Nanobody substitutions against an MCM7-like protein

The target was the metazoan DNA replication licensing factor MCM7-like.

Target sequence: MGYLCPLHAVEMALLRLADVVAKEYVNEAMRLMEMSKASLTEDETETRTVNPVDAIYGIIKELAGNASSVKLSDAQQRCLTKGFTPDQFDACLGEYEDLNVWQINSNRTTIIFVQ

Starting nanobody, numbered sequentially: QVQLVESGGGSVQAGGSLRLSCAASGNTKSIKGYGWFRQAPGKEREGVAALYKYSGTQYYADSVKGRFTVSLDNAKNTVYLQMNSLKPEDTALYYCAANNRSSSSGSLSEEAYDYWGQGTQVTVSA

The predicted pose of the binder on its target:
Amino acid sequence: MGYLCPLHAVEMALLRLADVVAKEYVNEAMRLMEMSKASLTEDETETRTVNPVDAIYGIIKELAGNASSVKLSDAQQRCLTKGFTPDQFDACLGEYEDLNVWQINSNRTTIIFVQ
Amino acid sequence: QVQLVESGGGSVQAGGSLRLSCAASGNTKSIKGYGWFRQAPGKEREGVAALYKYSGTQYYADSVKGRFTVSLDNAKNTVYLQMNSLKPEDTALYYCAANNRSSSSGSLSEEAYDYWGQGTQVTVSA
């Protein structure tokens, strides 16, 4: 831990703010997308209107976190544990691959997010 | 419009193996799942194996579990049925099937499938 002079402290704060604003913008867009999906799955009053495919997308995004990929078997197990069917899981994989949100590798072991 | 062509059928002694192939052509991008079915003379057609296109999850009839394996080469749009430890009761006309409906992708029910091949005969002698 070094000393920061007043000018360095201001410069470091501005760099953090720019980084936070950039991350916040991306995180806010992702949060709104995930909250739109999650509001179909998390609110008891909205469970009856939930689109299963979009709910599964939210689960997979949550499982991946910041990672660029997630293990397909882990994603499927998580979705089955939450009461979704294999049909619904496969539909999510296909619909979002068609939207170019992710690619499924040739071995069908990994969901790879498209940046 | 999807076309399915089976191959690899034939005659084999009990205990033997065969590998069936099903080549898909046409609008193969619309396919969501594949199935293998069989019909013995005088019997209803029954589901043997099914495969989800995207997850790769497989389902099998109880009568073939552990002996048959379904697989997909998505680059070639070709689904396979590896049949091991064949028995005389496996004698049937084998059909490849495909569907474009996500809610029925891995079904052993023939009503879930939109496209059908002409079938390939498998005969297992004692």

All structures were computed, so every effect on binding is a prediction rather than a measurement.

Recognition of the target was predicted to deteriorate sharply should Y52D+T57E be made in the starting design. In the binder's CDR2, Tyr52 had rested against target Pro86, Asp87 and Asp90 and hydrogen-bonded to Asp87, while Thr57 had bonded to target Gln76. The mutant could not be placed reliably, perhaps because its new negative charges repelled the target's aspartates.

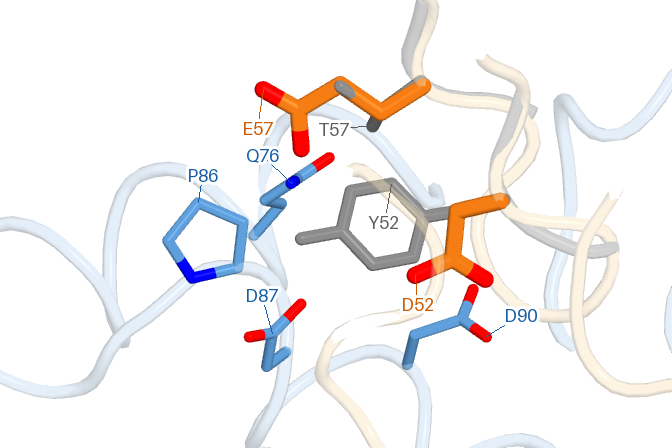
Y52D+T57E laid onto the earlier pose, with old side chains gray, new ones orange, and target Gln76, Pro86, Asp87 and Asp90 blue. Only one of the repeated predictions is pictured each time, with dashes for its possible hydrogen bonds; some don't hold up in repeat predictions, and the text doesn't count them.

The Y52N+S105N form was predicted to grip the target far less tightly than the starting design. Asparagine removed the ring at binder position 52 and replaced CDR3 Ser105, which had only grazed target Asp87. No dependable pose emerged. Lost packing at 52 was a plausible cause, though the substitutions were not tested separately.

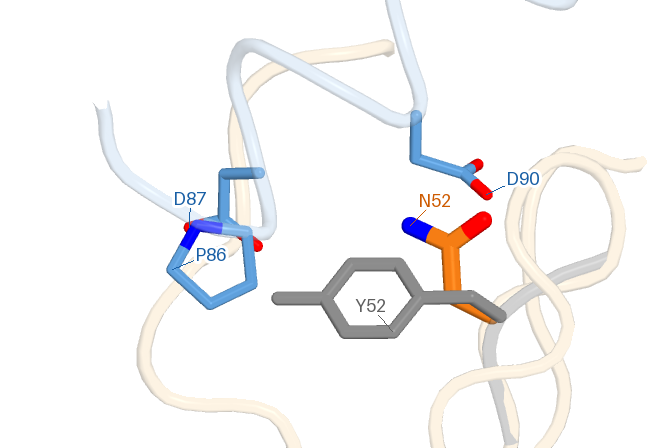
Y52N laid onto the earlier pose beside target Pro86, Asp87 and Asp90.

When G56D+S105T was introduced, modelled binding was greatly weakened. Binder Gly56 and Ser105 had merely brushed target Arg108 and Asp87, respectively, so their contacts did little to explain why the mutant found no settled position. The CDR2 loop may have needed glycine's small size or flexibility.

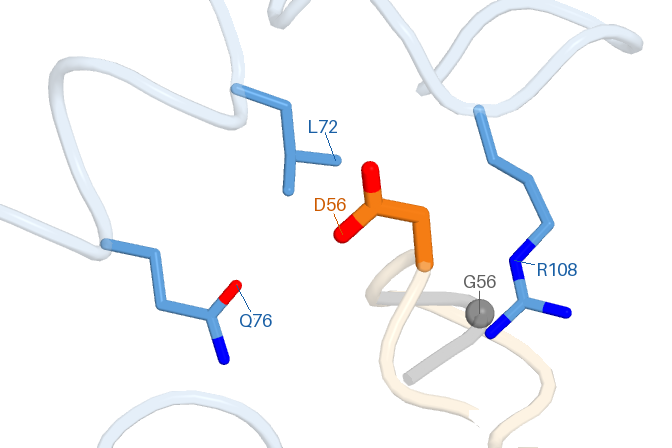
G56D with target Leu72, Gln76 and Arg108.

All told, the Y52F+Y54A variant was expected to bind much more weakly. Binder Tyr54 had lain against target Asp90, Leu93 and Gly94, with its backbone hydrogen-bonded to Asp90. Alanine removed that ring, phenylalanine removed the hydroxyl at 52, and the resulting complex was too uncertain to interpret.

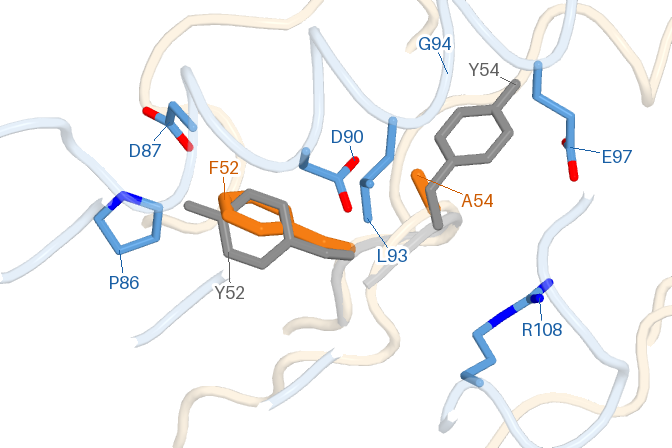
Y52F+Y54A laid onto the earlier pose near target Pro86, Asp87, Asp90, Leu93 and Gly94.

Recognition was predicted to improve greatly should S102Y+S107Y be made, and this mutant became the running best. In CDR3, Ser102 had only skimmed target Asp87 and Ala91, and Ser107 had made no lasting contact. Tyr102 pressed against target Asp87, Asp90 and Ala91, hydrogen-bonding to Asp90 and the Ala91 backbone, while Tyr107 leaned on Asp87 and bonded to it. Tyrosine probably suited this acidic helix by combining reach, a broad ring and a hydrogen-bond donor.

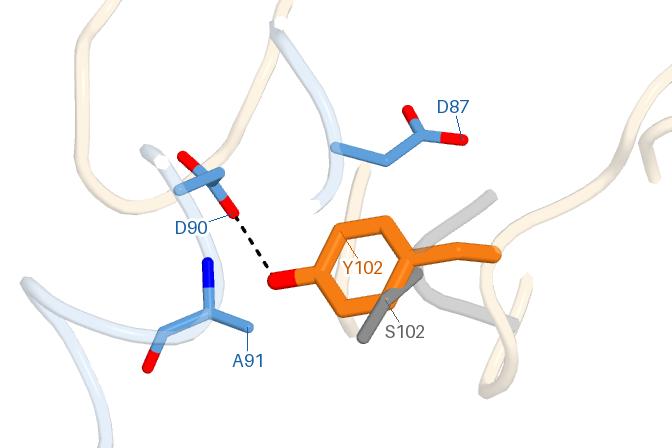
S102Y with target Asp87, Asp90 and Ala91, the old binder laid onto the new pose.

The Y59E+Y102T form had a much looser predicted grip than the new running best. Binder Thr102 scarcely reached target Asp87 and Ala91, and Glu59 gave up a faint contact with target Pro86. Binder Tyr52 and Tyr107 also lost their hydrogen bonds to Asp87, suggesting that the contacts around this aspartate supported one another.

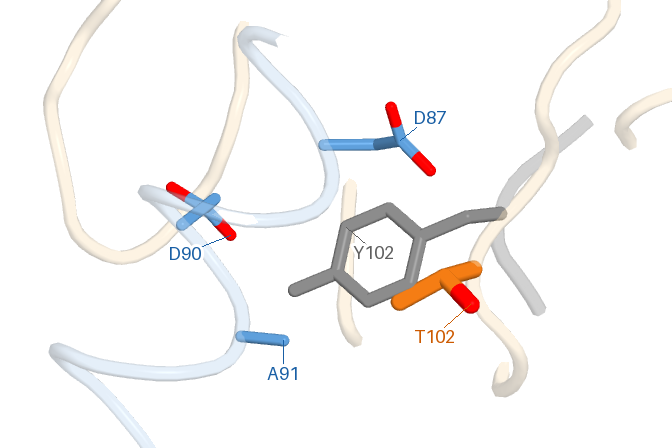
Y102T with target Asp87, Asp90 and Ala91.

When Y54L+Y59L was introduced into the running best, computed binding fell steeply. Leucine replaced both the binder ring lying over target Asp90, Leu93 and Gly94 and the one grazing Pro86. No reliable arrangement was found, which suggested that hydrophobicity alone was insufficient at one or both positions.

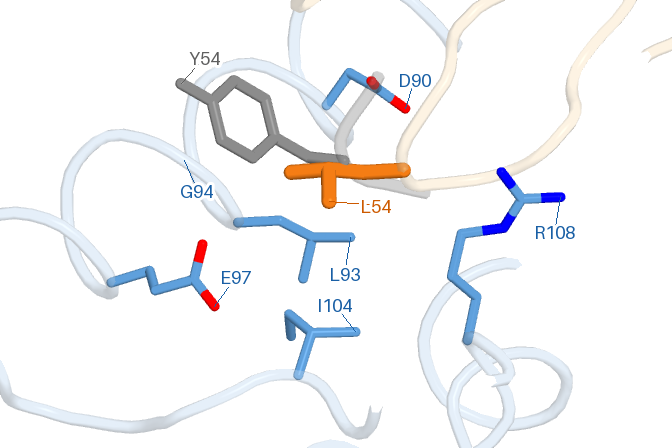
Y54L among target residues including Asp90, Leu93 and Gly94.

Overall, the Y54N+Y59V variant was predicted to bind far more weakly. Binder Asn54 kept the backbone bond to target Asp90 and added hydrogen bonds to that residue, but no longer covered Leu93 or Gly94. Binder Val59 lost touch with target Pro86, and Tyr107 let go of target Asp87. The added polar contacts apparently could not offset these losses.

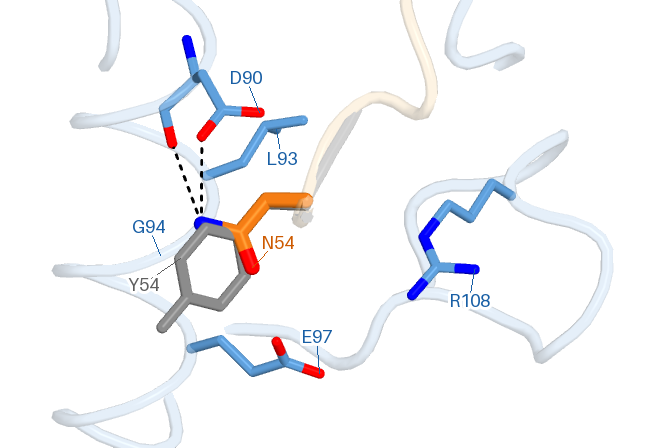
Y54N with target Asp90, Leu93, Gly94, Glu97 and Arg108.

Recognition was expected to deteriorate severely should Y52V+G56D be made. The mutant had no trustworthy pose. Valine may have been too short to replace binder Tyr52 against target Pro86, Asp87 and Asp90, but G56D had already appeared in a much poorer mutant and could equally have been responsible.

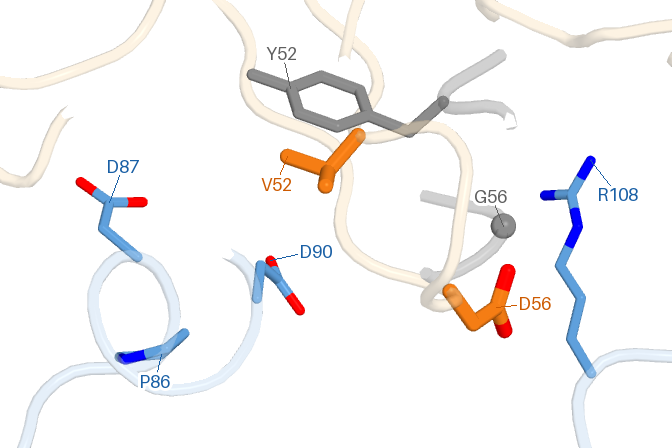
Y52V+G56D with target Pro86, Asp87, Asp90 and Arg108.

The Y52L+S105R form was predicted to grip more tightly and became the running best. Of tyrosine's contacts, binder Leu52 kept only the packing against target Asp90, and Arg105 made no persistent contact. Elsewhere, binder Ser55 settled against Asp90, and the backbone of binder framework residue Leu72 bonded to target Arg108. A small adjustment in fit, or arginine's attraction to the acidic surface, might have explained the gain, but neither substitution was isolated.

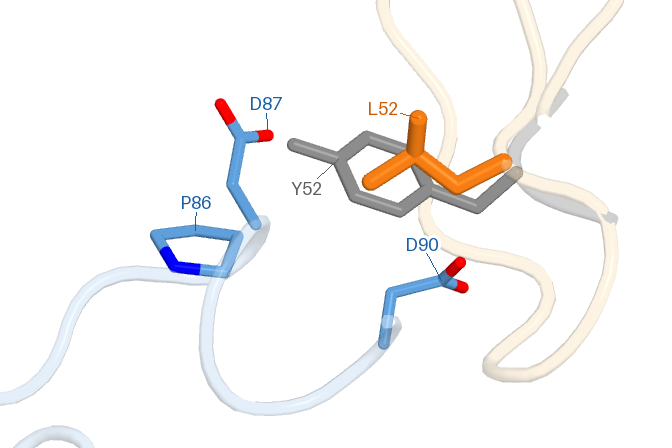
Y52L with target Pro86, Asp87 and Asp90.

When Y59L+Y107F was introduced, predicted binding was greatly weakened. Binder Phe107 still lay against target Asp87 but lacked the hydroxyl to bond with it, and Leu59 lost light contacts with Pro86 and Asp87. Although binder Leu52 gained packing against Pro86, Tyr102 lost its packing against Asp87 and its bond to the target's Ala91 backbone, and binder Leu72 no longer rested on target Arg108. The hydroxyl at 107 probably mattered, though position 59 may have contributed.

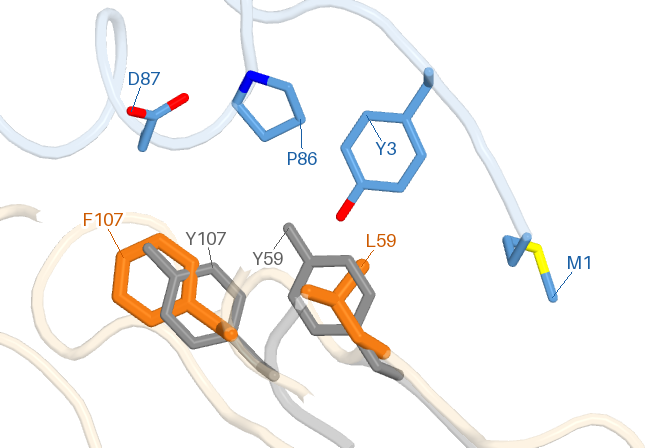
Y59L+Y107F with target Met1, Tyr3, Pro86 and Asp87.

On the whole, the Y54A+S103L variant bound much more weakly in the predictions. Alanine removed the binder ring covering target Asp90 and Gly94, while leucine added bulk where Ser103 had just reached target Asp87. Either could have explained the lack of a well-defined complex.

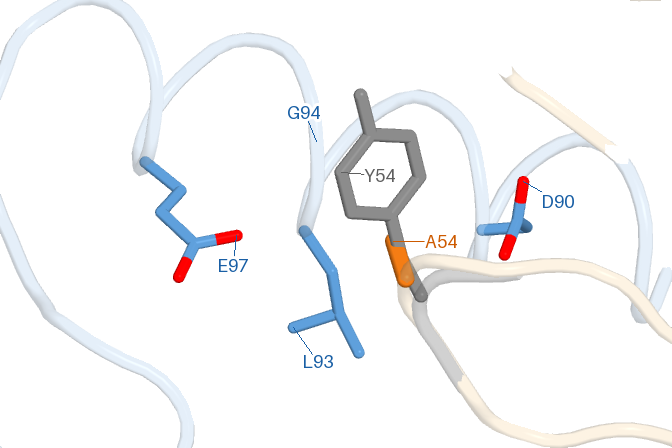
Y54A with target Asp90, Leu93, Gly94 and Glu97.

Recognition was predicted to decline sharply should Y54W+S55W be made. Next to Tyr54, binder Ser55 had nestled against target Phe89 and Asp90, bonding to Asp90 through both backbone and side chain. The mutant could not be positioned with confidence, possibly because adjacent tryptophans were too bulky for so close an approach to the helix.

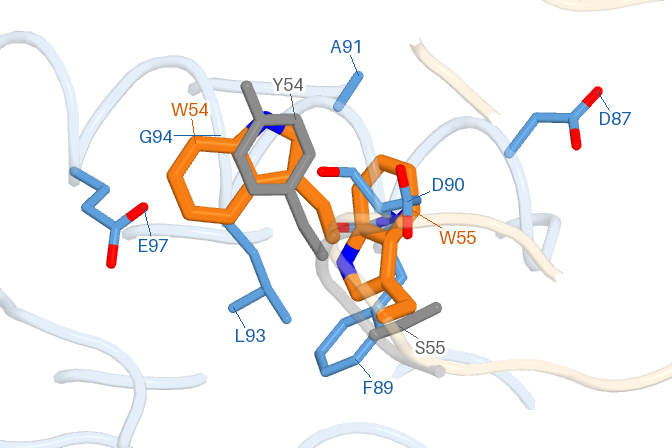
Y54W+S55W laid onto the earlier pose near target Phe89, Asp90, Leu93 and Gly94.

The L52F+Y54A form was computed to grip far less tightly. Both original binder side chains had rested on target Asp90, and no dependable pose remained. Every mutant carrying Y54A had fared this way, which pointed toward the missing ring at 54 and left the effect of Phe52 unresolved.

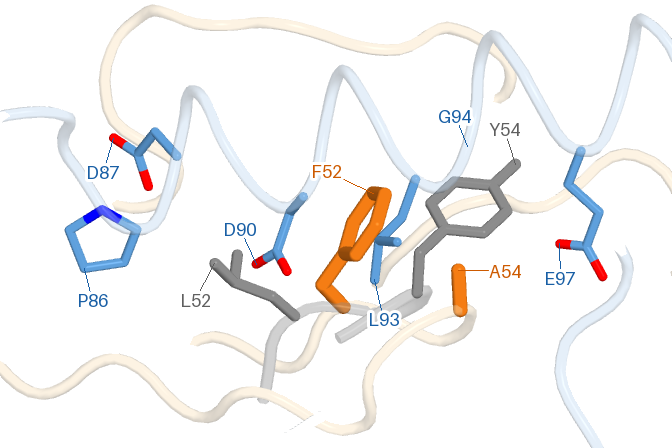
L52F+Y54A near target Pro86, Asp87, Asp90, Leu93 and Gly94.

When Y54T+G56D was introduced, modelled binding weakened greatly. The binder shifted on the target, and neither new residue held a stable contact, so position 54 lost its hold on target Asp90 and Gly94. Binder Gly56 had been close to Asp90, so an aspartate there may also have been repelled.

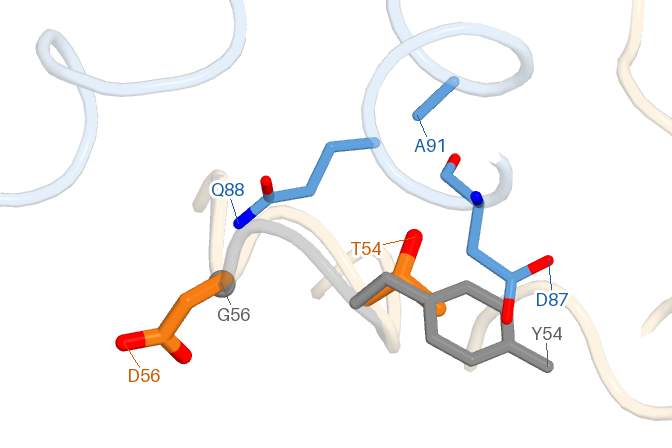
Y54T+G56D with target Asp87, Gln88 and Ala91, the old binder laid onto the new pose.

All told, the T57Y+Q58E variant was predicted to bind more strongly and became the running best. Binder Tyr57 traded threonine's hydrogen bond to target Gln76 for packing against Gln76 and Pro86. Binder Leu52 gained packing against Pro86 and Asp87, while the Lys53 backbone lost its bond to target Arg108. Position 58 made no regular contact before or after, so broader packing was the likelier explanation, although Q58E could not be excluded.

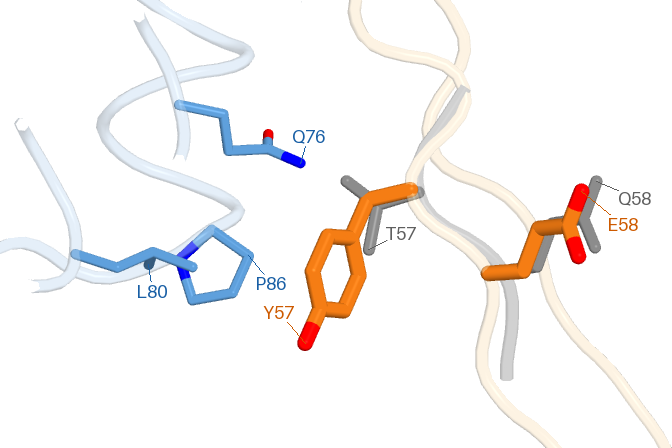
T57Y+Q58E with target Gln76, Leu80 and Pro86.

Recognition was expected to deteriorate greatly should S55A+Y59H be made. Binder Ala55 kept its packing against target Phe89 and Asp90 and its backbone bond, but lost serine's side-chain bond to Asp90. His59 lost a glancing contact with target Pro86, and binder Leu52 and Tyr57 stopped packing against target Pro86 and Gln76, respectively. The serine hydroxyl, Tyr59 or both may have helped seat CDR2.

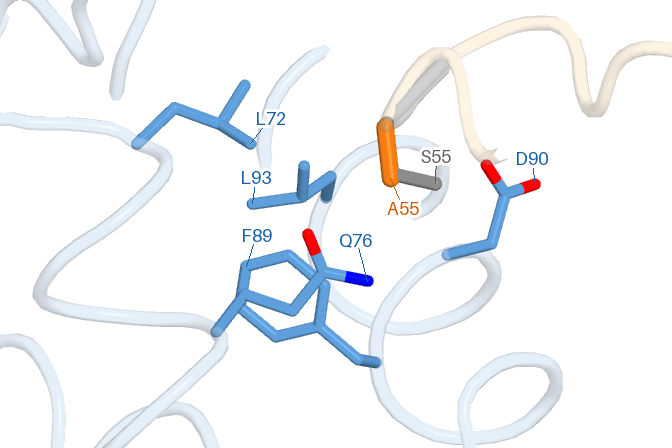
S55A with target Leu72, Gln76, Phe89, Asp90 and Leu93.

The best design overall carried Y52L+T57Y+Q58E+S102Y+S105R+S107Y. It had a confidently modelled interface and was predicted to bind far better than the starting nanobody.

Final sequence: QVQLVESGGGSVQAGGSLRLSCAASGNTKSIKGYGWFRQAPGKEREGVAALLKYSGYEYYADSVKGRFTVSLDNAKNTVYLQMNSLKPEDTALYYCAANNRYSSRGYLSEEAYDYWGQGTQVTVSA

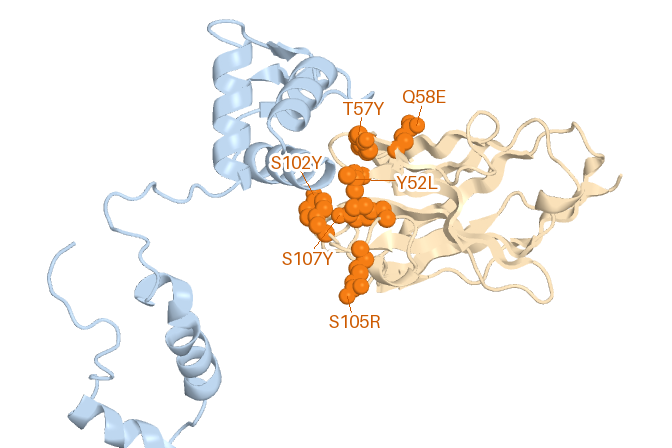
The final complex, with the target pale blue, the binder pale orange and side chains that differ from the start as orange spheres.

The predictions favored a binder that surrounded target Asp87 and Asp90 with neutral hydrogen-bond donors while covering the neighboring helical surface. In CDR3, this meant tyrosines at 102 and 107, supplying both rings and hydroxyls. In CDR2, it meant leucine at 52 against target Pro86, Asp87 and Asp90, tyrosine at 54 over Asp90, Leu93 and Gly94, a small serine at 55 bonding to Asp90, and tyrosine at 57 against Gln76 and Pro86. The binder's framework Leu72 added a hold on target Arg108, while Arg105 and Glu58 were carried along without steady contacts.

The predictions disfavored mutants that replaced binder Tyr54 or the lightly contacting Tyr59, shortened Tyr102, removed the hydroxyl at 55 or 107, crowded position 55, or put acidic side chains at 52, 56 or 57. Because substitutions always came in pairs, each of these preferences remained an inference, best supported where it recurred with different partners, as at 54, 56 and 59.